Biochemist: The target is a nuclear transport factor 2 family protein from Actinomycetes.

Target sequence: MTDRSAVEDLANRYSLAYDTADLDGIEAAFTEDATFSMKIAGNDPMSFGPRAAIMDLMRNSLSSQTDQRRHVNSNLIVEGTEDGVTRTKHYLTLLATEDGQISLLSAGLYSAEIVEEGGTLRFRKLHLDLDKAY

Starting minibinder: SLEEKIEEIVEETLEALEEEGLDVEKVRDKLFELVKKEVKANVEVGKDGKIEFSFVVPVESKDDKRKGAYYVRVTVDKDGNITVKIVKIIL

The two are predicted to dock like this:
């Protein structure tokens, strides 16, 4: 049985881990066979998986950053649980701070499939639709 | 030959990165290894027609707006024509 608060905690722990460059925290948010995918407005969709490939993406992205990101999660909808898989949607407001300036970098919609492994919720699928290319 | 195809894909990809204003000097060796890995995977299957693969390359640049991780998608049709598409990743 999937608790709404536990779903919120998973999404928030994932976003905090990225925003603080906590690679172990990012890795813990995904199942080993997970898929992370993106659709950035104006571009073809992208997909990364399994977890090892997702972590390669995260390392490359974090090592290239010069700003401080804040992934603000909101508007969570838990769509249901079937066969141990919980499907959800929530919004992303993505802020960036650089040289003392805060900007709205992008906004988007997360769609997820979440499973329980060893008493912990993890993403099996996480998809991000971003409204703006950089 | 396989090696010639790998080199062709690498050069087309470097050209596409340069068109985006990116500094390709430091990425060349990593790109070669990534492309070699992807091409070998496709050749071993004995495919007829279109080859398509993708990878992520971090790129350094003096221009902060250009620096970042880039998703590269390569399509090779059955005639050997190469198309390279590049997307800056925002995470």
């Amino acid at each position: 049985m999937t608790d709404r608060s536990a779903v919120e905690d998973l999404a928030n722990r994932y976003s905090l881990a990225y925003d603080t460059a906590d690679l172990d925290g990012i890795e813990a948010a995904f199942t080993e066979d997970a898929t992370f995918s993106m659709k950035i407005a104006g571009n073809d969709p992208m997909s990364f998986g399994p977890r090892a490939a997702i972590m390669d993406l995260m390392r490359n992205s974090l090592s290239s950053q010069t700003d401080q990101r804040r992934h603000v999660n909101s508007n969570l909808i838990v769509e249901g649980t079937e066969d141990g898989v919980t499907r959800t949607k929530h919004y992303l407001t993505l802020l960036a701070t650089e040289d003392g300036q805060i900007s709205l970098l992008s906004a988007g919609l997360y769609s997820a499939e979440i499973v329980e492994e060893g008493g912990t919720l993890r993403f099996r699928k996480l998809h991000l639709d971003l409204d703006k290319a950089y | 030959s396989l090696e010639e195809k790998i080199e062709e894909i690498v050069e087309e990809t470097l050209e596409a990165l340069e068109e985006e204003g990116l500094d390709v000097e430091k990425v060349r060796d990593k790109l070669f290894e990534l492309v070699k890995k992807e091409v070998k995977a496709n050749v071993e299957v004995g495919k007829d027609g279109k080859i398509e693969f993708s990878f992520v390359v971090p790129v350094e640049s003096k221009d902060d707006k250009r620096k970042g991780a880039y998703y590269v998608r390569v399509t090779v049709d059955k005639d050997g024509n190469i198309t390279v598409k590049i997307v800056k990743i925002i995470l």

Structural biologist: Every structure, and every gain, loss or tie, is computed rather than measured.

Biochemist: Would Leu91Asn, at the binder's C-terminus, make binding worse or better?

Structural biologist: Far worse, by prediction, so the starting design remains the incumbent. Leu91 nestles among the target's Tyr18, Phe36, Met38, Leu57, Met58 and Ser61, and its backbone hydrogen-bonds to Tyr18 and Arg69 there. Asparagine yields no reliable pose, probably because a polar amide suits this greasy pocket poorly.

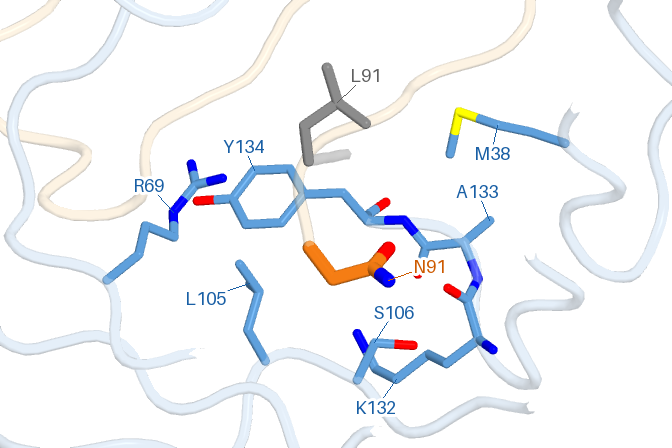
Leu91Asn overlaid on the earlier pose near target Met38, Arg69 and Tyr134, with the old side chain gray, the new one orange and target residues blue. Dashes in these pictures mark polar contacts in a single prediction; the discussion ignores those that don't recur across predictions.

Biochemist: Does Ala69Leu, in the binder's second strand, reduce affinity?

Structural biologist: No, it raises predicted affinity, and this variant becomes the incumbent. Alanine touches only the target's Asn60, while leucine also reaches Ser61, plausibly filling spare room against that helix. Binder Ile89 also picks up target Met46.

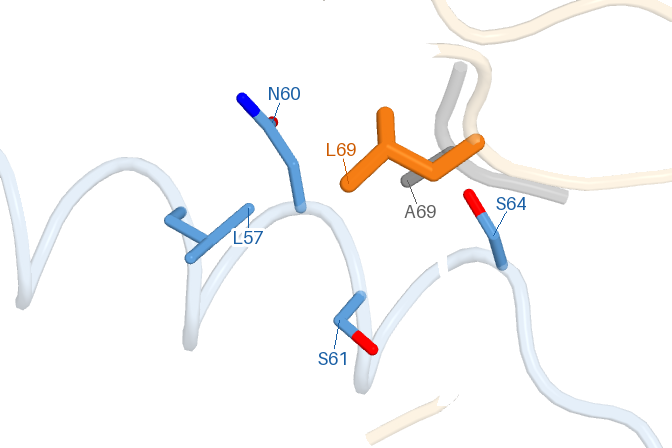
Ala69Leu beside target Leu57, Asn60, Ser61 and Ser64.

Biochemist: What would you expect Leu69Phe to do to binding strength?

Structural biologist: Probably weaken it, so leucine stays. The ring keeps target Ser61 but trades Asn60 for Leu57, and binder Arg73 loses its salt bridge to target Asp44. A bulky, rigid ring may shift how the sheet sits.

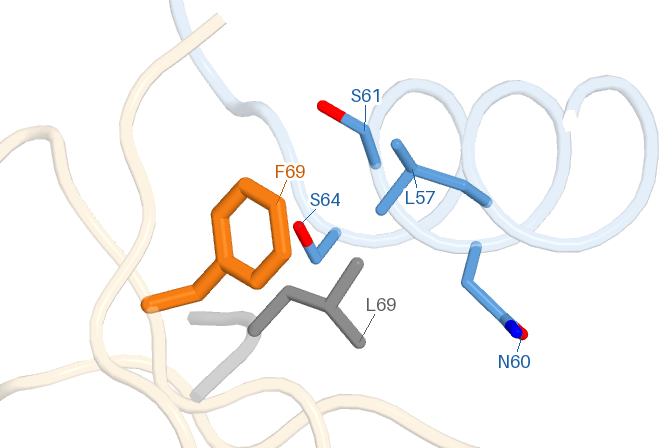
Leu69Phe beside target Leu57, Asn60, Ser61 and Ser64.

Biochemist: Would Leu91Tyr make a worse binder or a better one?

Structural biologist: A much worse one, as modelled. Tyrosine touches the same pocket residues but loses the backbone hydrogen bond to target Tyr18. Binder Lys88, Ile89 and Ile90 also let go of target Tyr134, Leu57 and Leu130, respectively. The pocket may accommodate the hydroxyl badly, unsettling the whole tail.

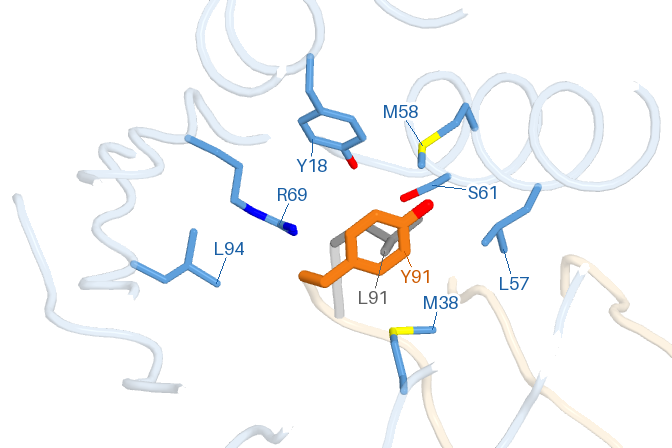
Leu91Tyr among target Tyr18, Met38, Leu57, Met58 and Arg69.

Biochemist: Does Arg73Tyr, in the second strand, cost affinity?

Structural biologist: No, predicted affinity is about the same, and the incumbent stands. The salt bridge to target Asp44 goes, and tyrosine finds no lasting partner. Among other shifts, binder Arg66 pairs with target Glu98 and binder Lys67 meets Ser64, which may compensate.

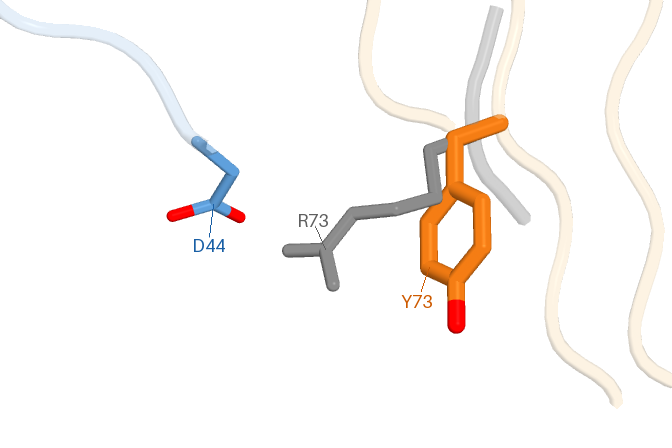
Arg73Tyr near target Asp44.

Biochemist: What should Leu91Lys do to binding, if anything?

Structural biologist: Weaken it severely, the prediction says. Leucine's pocket contacts give way to no dependable pose at all. Lysine has a long hydrocarbon stem, but burying its charged tip is probably too costly.

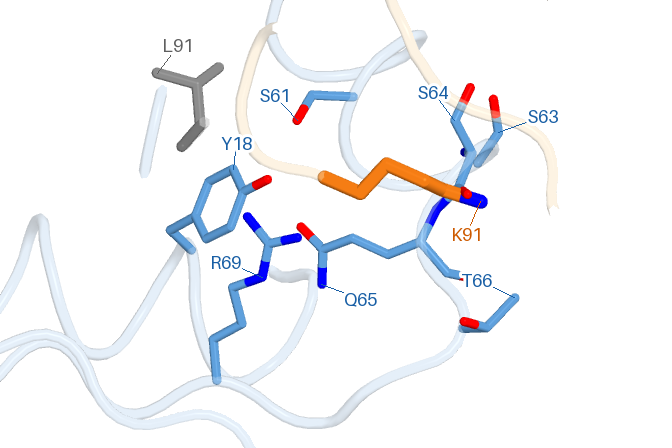
Leu91Lys overlaid on the earlier pose near target Tyr18, Ser61, Thr66 and Arg69.

Biochemist: Is the binder worse or better with Val56Ile, in its first strand?

Structural biologist: Better, by computation, and this is the new incumbent. In the previous one, valine touches only target Phe48; isoleucine's extra carbon appears to extend that hydrophobic contact to Leu57 and Asn60. Binder Arg66 also engages target Thr66 and Glu98, and binder Lys67 meets Ser64, though Lys88 leaves target Tyr134.

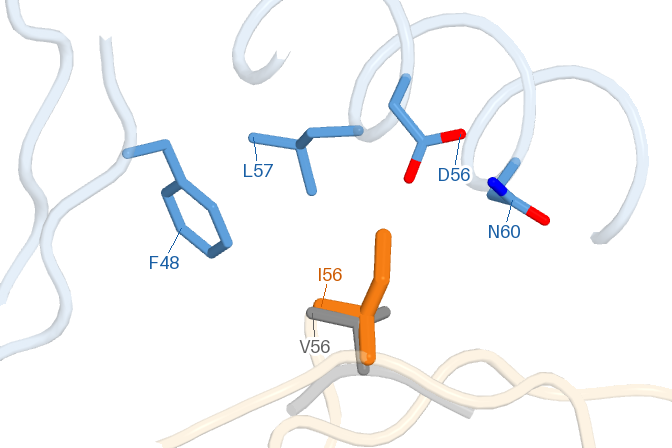
Val56Ile beside target Phe48, Leu57 and Asn60.

Biochemist: Does Ile56Val + Leu69Ile lower affinity?

Structural biologist: Yes, predicted affinity falls, so neither is kept. Valine retreats to target Phe48 alone, while Ile69 retains leucine's partners, Asn60 and Ser61. Binder Arg66 also loses both its links. Undoing the previous gain could explain this, so isoleucine at 69 cannot be judged separately.

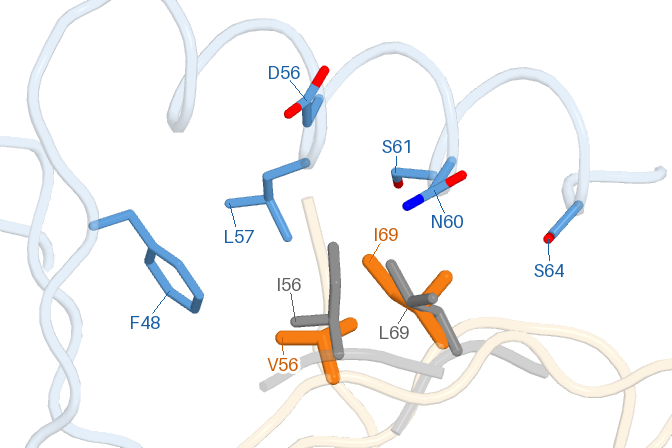
Ile56Val + Leu69Ile beside target Phe48, Leu57, Asn60 and Ser61.

Biochemist: What do you expect from Ile90Lys, in the binder's tail?

Structural biologist: Probably much weaker binding. Isoleucine lies against the target's Leu105, Ala133 and Tyr134. Lysine keeps only Tyr134, adding a hydrogen bond to its backbone, which apparently cannot repay the lost hydrophobic packing.

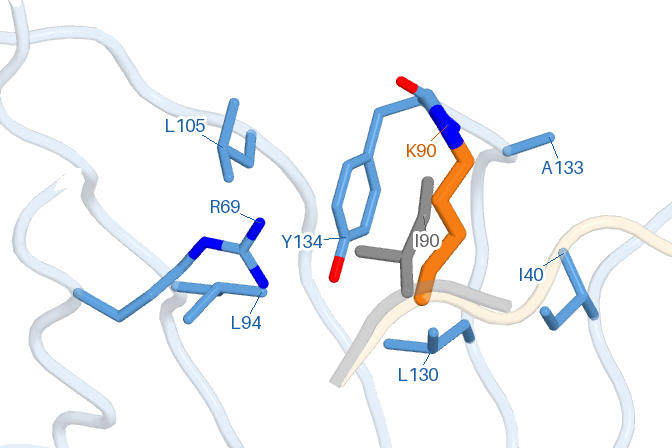
Ile90Lys near target Leu105, Ala133 and Tyr134.

Biochemist: Would Arg73Met + Ile86Phe hurt or help?

Structural biologist: The pair is predicted to hurt. Methionine touches target Asp44 but cannot form arginine's salt bridge. Position 86, in the third strand, only grazes target Asn43 with either side chain. Since tyrosine at 73 is tolerated, I would not blame the missing bridge alone.

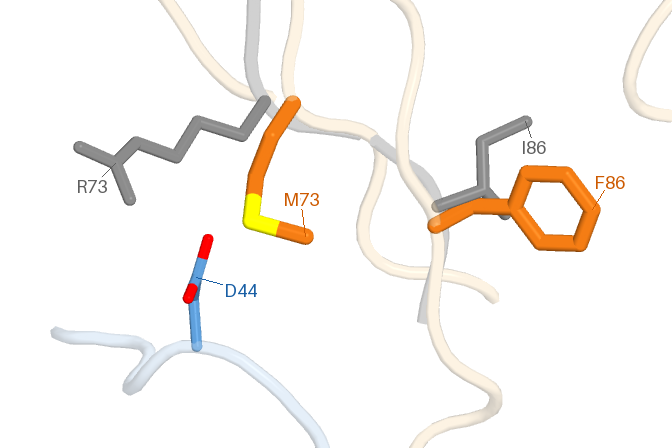
Arg73Met + Ile86Phe with target Asp44.

Biochemist: Does Arg73Glu + Ile86Asp reduce affinity?

Structural biologist: Yes, sharply, in the prediction. Glu73 puts a negative charge beside target Asp44, likely turning attraction into repulsion. Asp86 still only skims target Asn43, but aspartate is a poor strand former and may share the blame. Binder Ile56 also loses target Leu57, and binder Arg66 loses Thr66.

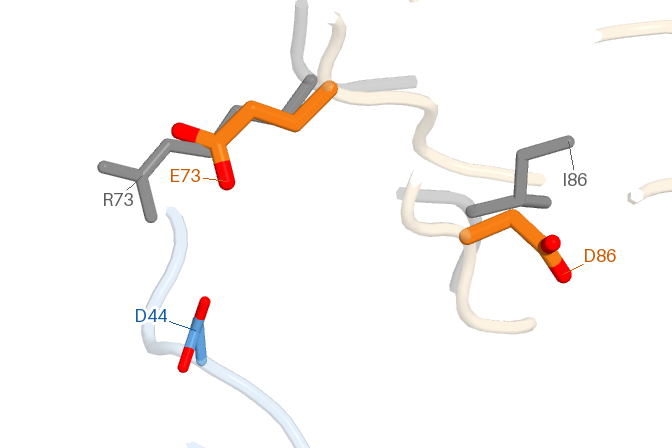
Arg73Glu + Ile86Asp with target Asp44.

Biochemist: How should Lys67Gln + Tyr71Val, both in the second strand, affect binding?

Structural biologist: I expect it to weaken greatly, and no credible pose emerges. In the incumbent, Lys67 rests on target Ser64, while Tyr71 covers target Met46 and Phe48. Removing that broad aromatic surface is a plausible cause, but the mutations are not separated.

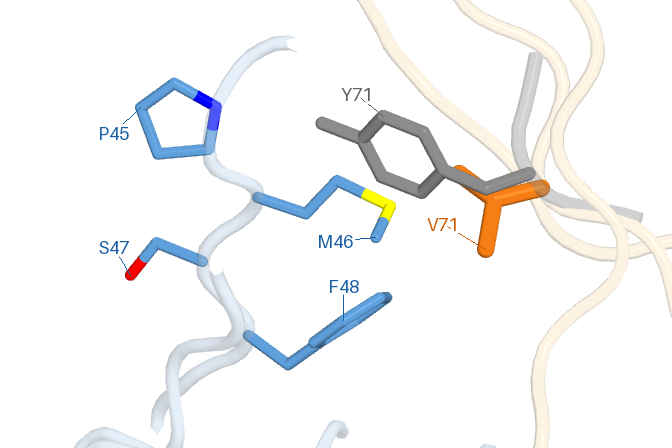
Tyr71Val beside target Pro45, Met46, Ser47 and Phe48.

Biochemist: Would Ile56Met + Arg66Tyr be worse or better?

Structural biologist: Worse, as computed. Methionine keeps target Phe48 and Leu57 but drops Asn60. Tyrosine, in the second strand, makes no stable contact, forfeiting arginine's hydrogen bond to target Thr66 and salt bridge to Glu98. Either change could be responsible.

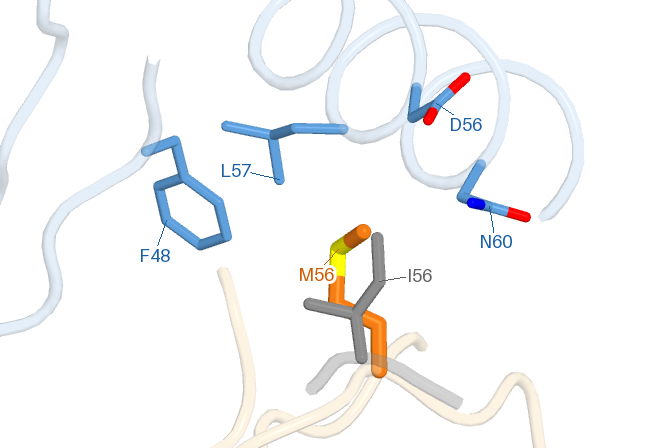
Ile56Met beside target Phe48, Leu57 and Asn60.

Biochemist: Does Arg66Leu on its own lower affinity?

Structural biologist: Yes, predicted affinity drops. Leucine can bond with neither Thr66 nor Glu98 on the target and finds nothing in their place. With no other contact changing, this suggests that arginine's reach and charge matter here.

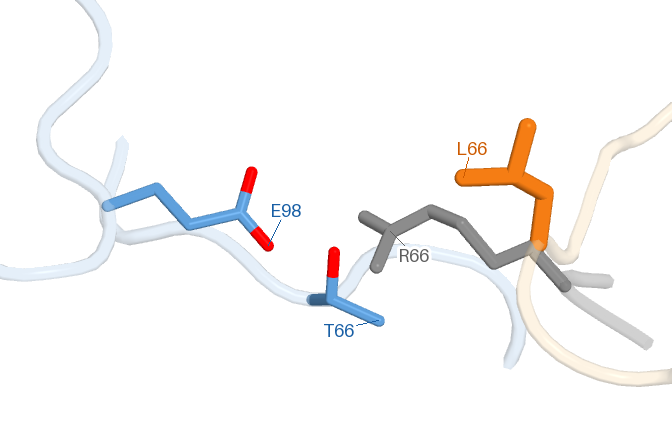
Arg66Leu near target Thr66 and Glu98.

Biochemist: What would Lys88Met, in the third strand, do to binding?

Structural biologist: Probably weaken it, so lysine stays. Lysine merely brushes target Ile40 and Tyr134, whereas methionine settles against Tyr134, and binder Val87 gains Ile40. These added contacts do not explain the decline.

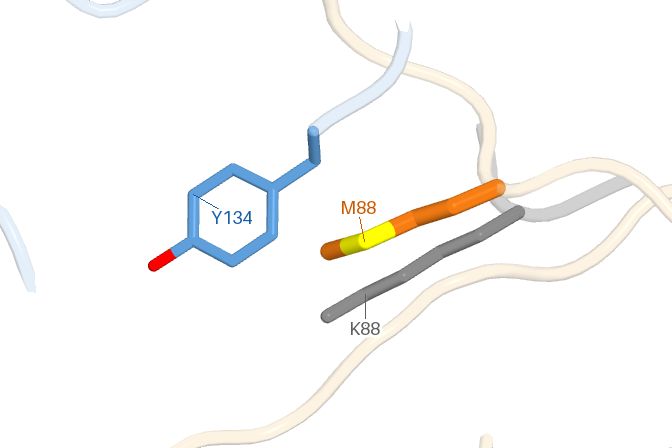
Lys88Met beside target Tyr134.

Biochemist: Does Leu69Gln leave the binder worse off or better?

Structural biologist: Far worse, by prediction. Glutamine hydrogen-bonds to target Asn60 and the backbone of Leu57, touching both, but gives up Ser61. Binder Ile56 loses Leu57 and Asn60, and binder Arg66 loses target Thr66. The new bonds probably fail to cover the cost of stripping water from an amide and disturbing nearby packing.

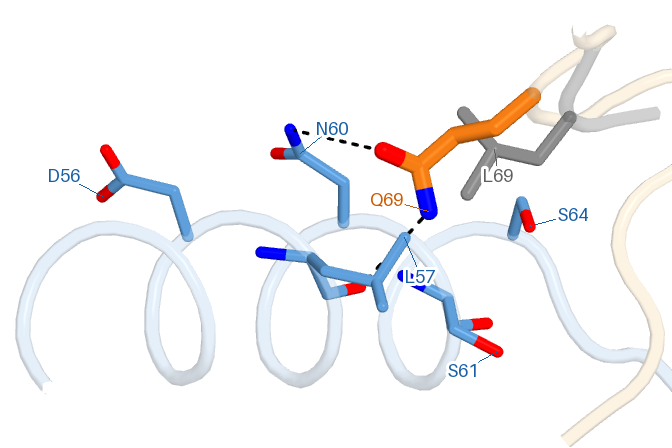
Leu69Gln beside target Leu57, Asn60 and Ser61.

Biochemist: Does Pro58Val + Leu91Phe reduce affinity?

Structural biologist: No, predicted affinity rises, giving a new incumbent. In the first strand, proline hardly reaches target Asn60 and Ser64, whereas valine, a better strand former, sits against both. Phe91 keeps leucine's pocket partners and the backbone bond to target Arg69, though not the one to Tyr18. Binder Ile89 swaps target Leu57 for Met38, and Lys88 regains target Tyr134. Tyrosine at 91 loses the same Tyr18 bond, so its hydroxyl looks the likelier problem.

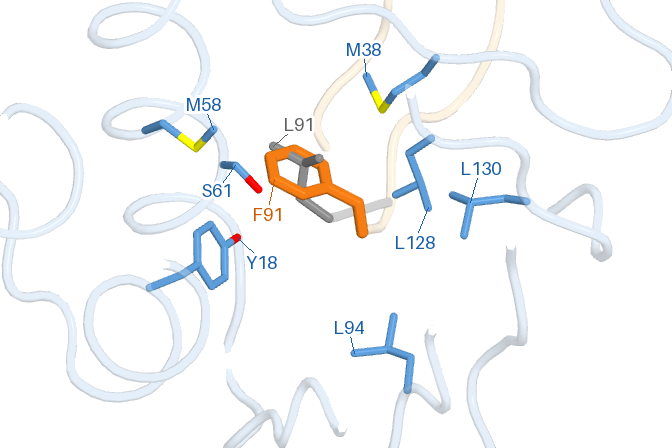
Leu91Phe among target Tyr18, Met38, Met58, Leu128 and Leu130.

Biochemist: What do you expect Val45Ala + Phe91Leu to do?

Structural biologist: Probably nothing much, and the incumbent holds. Position 45, in the binder's second helix, has no persistent target contact either way. Leu91 occupies the same pocket and restores the bond to target Tyr18. That hints that binder Val58 supplies the preceding gain, although Val45Ala clouds the comparison.

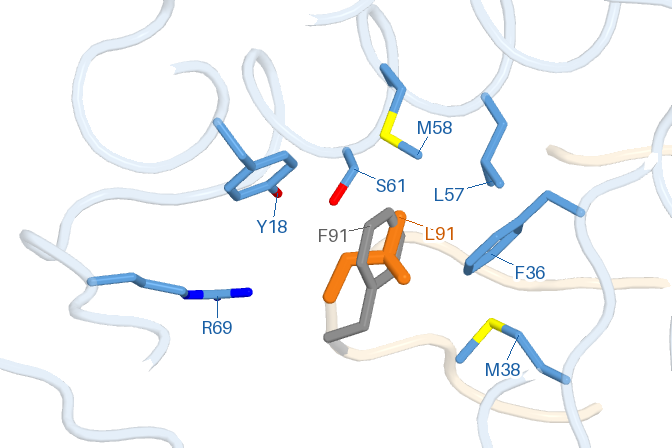
Phe91Leu among target Tyr18, Phe36, Met38, Leu57 and Arg69.

Biochemist: Would Val35Ala, also in the second helix, be worse or better?

Structural biologist: Neither, as predicted, so valine stays. Neither side chain engages the target consistently, and trimming this one seems to leave the interface undisturbed.

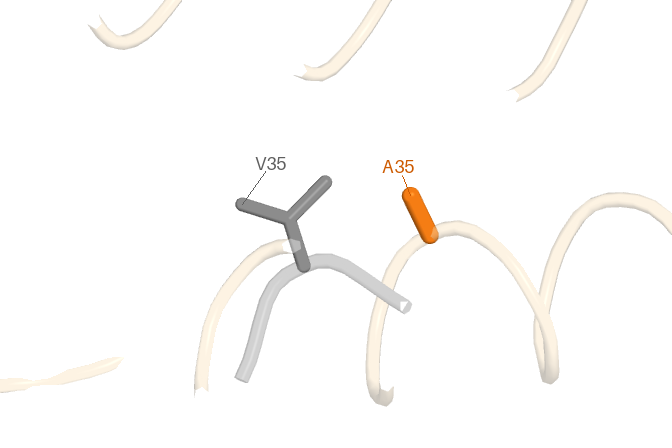
Val35Ala, with no target residue close enough to be drawn.

Biochemist: Which design is best overall?

Structural biologist: The one carrying Val56Ile + Pro58Val + Ala69Leu + Leu91Phe. Its predicted binding is far better than the starting design's, with a confidently modelled interface.

Final sequence: SLEEKIEEIVEETLEALEEEGLDVEKVRDKLFELVKKEVKANVEVGKDGKIEFSFIVVVESKDDKRKGLYYVRVTVDKDGNITVKIVKIIF

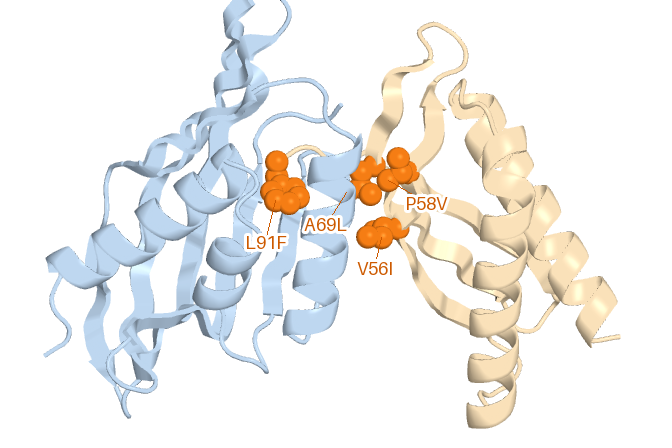
The final complex, with the target pale blue, the binder pale orange and side chains that differ from the start as orange spheres.

Biochemist: What does this target want from a binder?

Structural biologist: The predictions favor a hydrophobic tail: leucine or phenylalanine at binder position 91, in the pocket around target Tyr18, Phe36 and Met38, and isoleucine at 90, against target Leu105 and Tyr134. Along the target helix from Leu57 to Ser64, they favor medium-sized aliphatic side chains, namely Ile56, Leu69 and probably Val58. Binder Tyr71 seems worth keeping over target Met46 and Phe48, though it changes only alongside Lys67.

Among charged residues, they favor binder Arg66 facing target Glu98, and lysine over methionine at 88. Binder Arg73 and Lys85 pair with target Asp44, but Arg73 appears replaceable by tyrosine. They disfavor asparagine, lysine or tyrosine at 91, lysine at 90, phenylalanine or glutamine at 69, and probably an acid facing Asp44. An extra hydrogen bond is not predicted to pay here when it displaces good hydrophobic packing.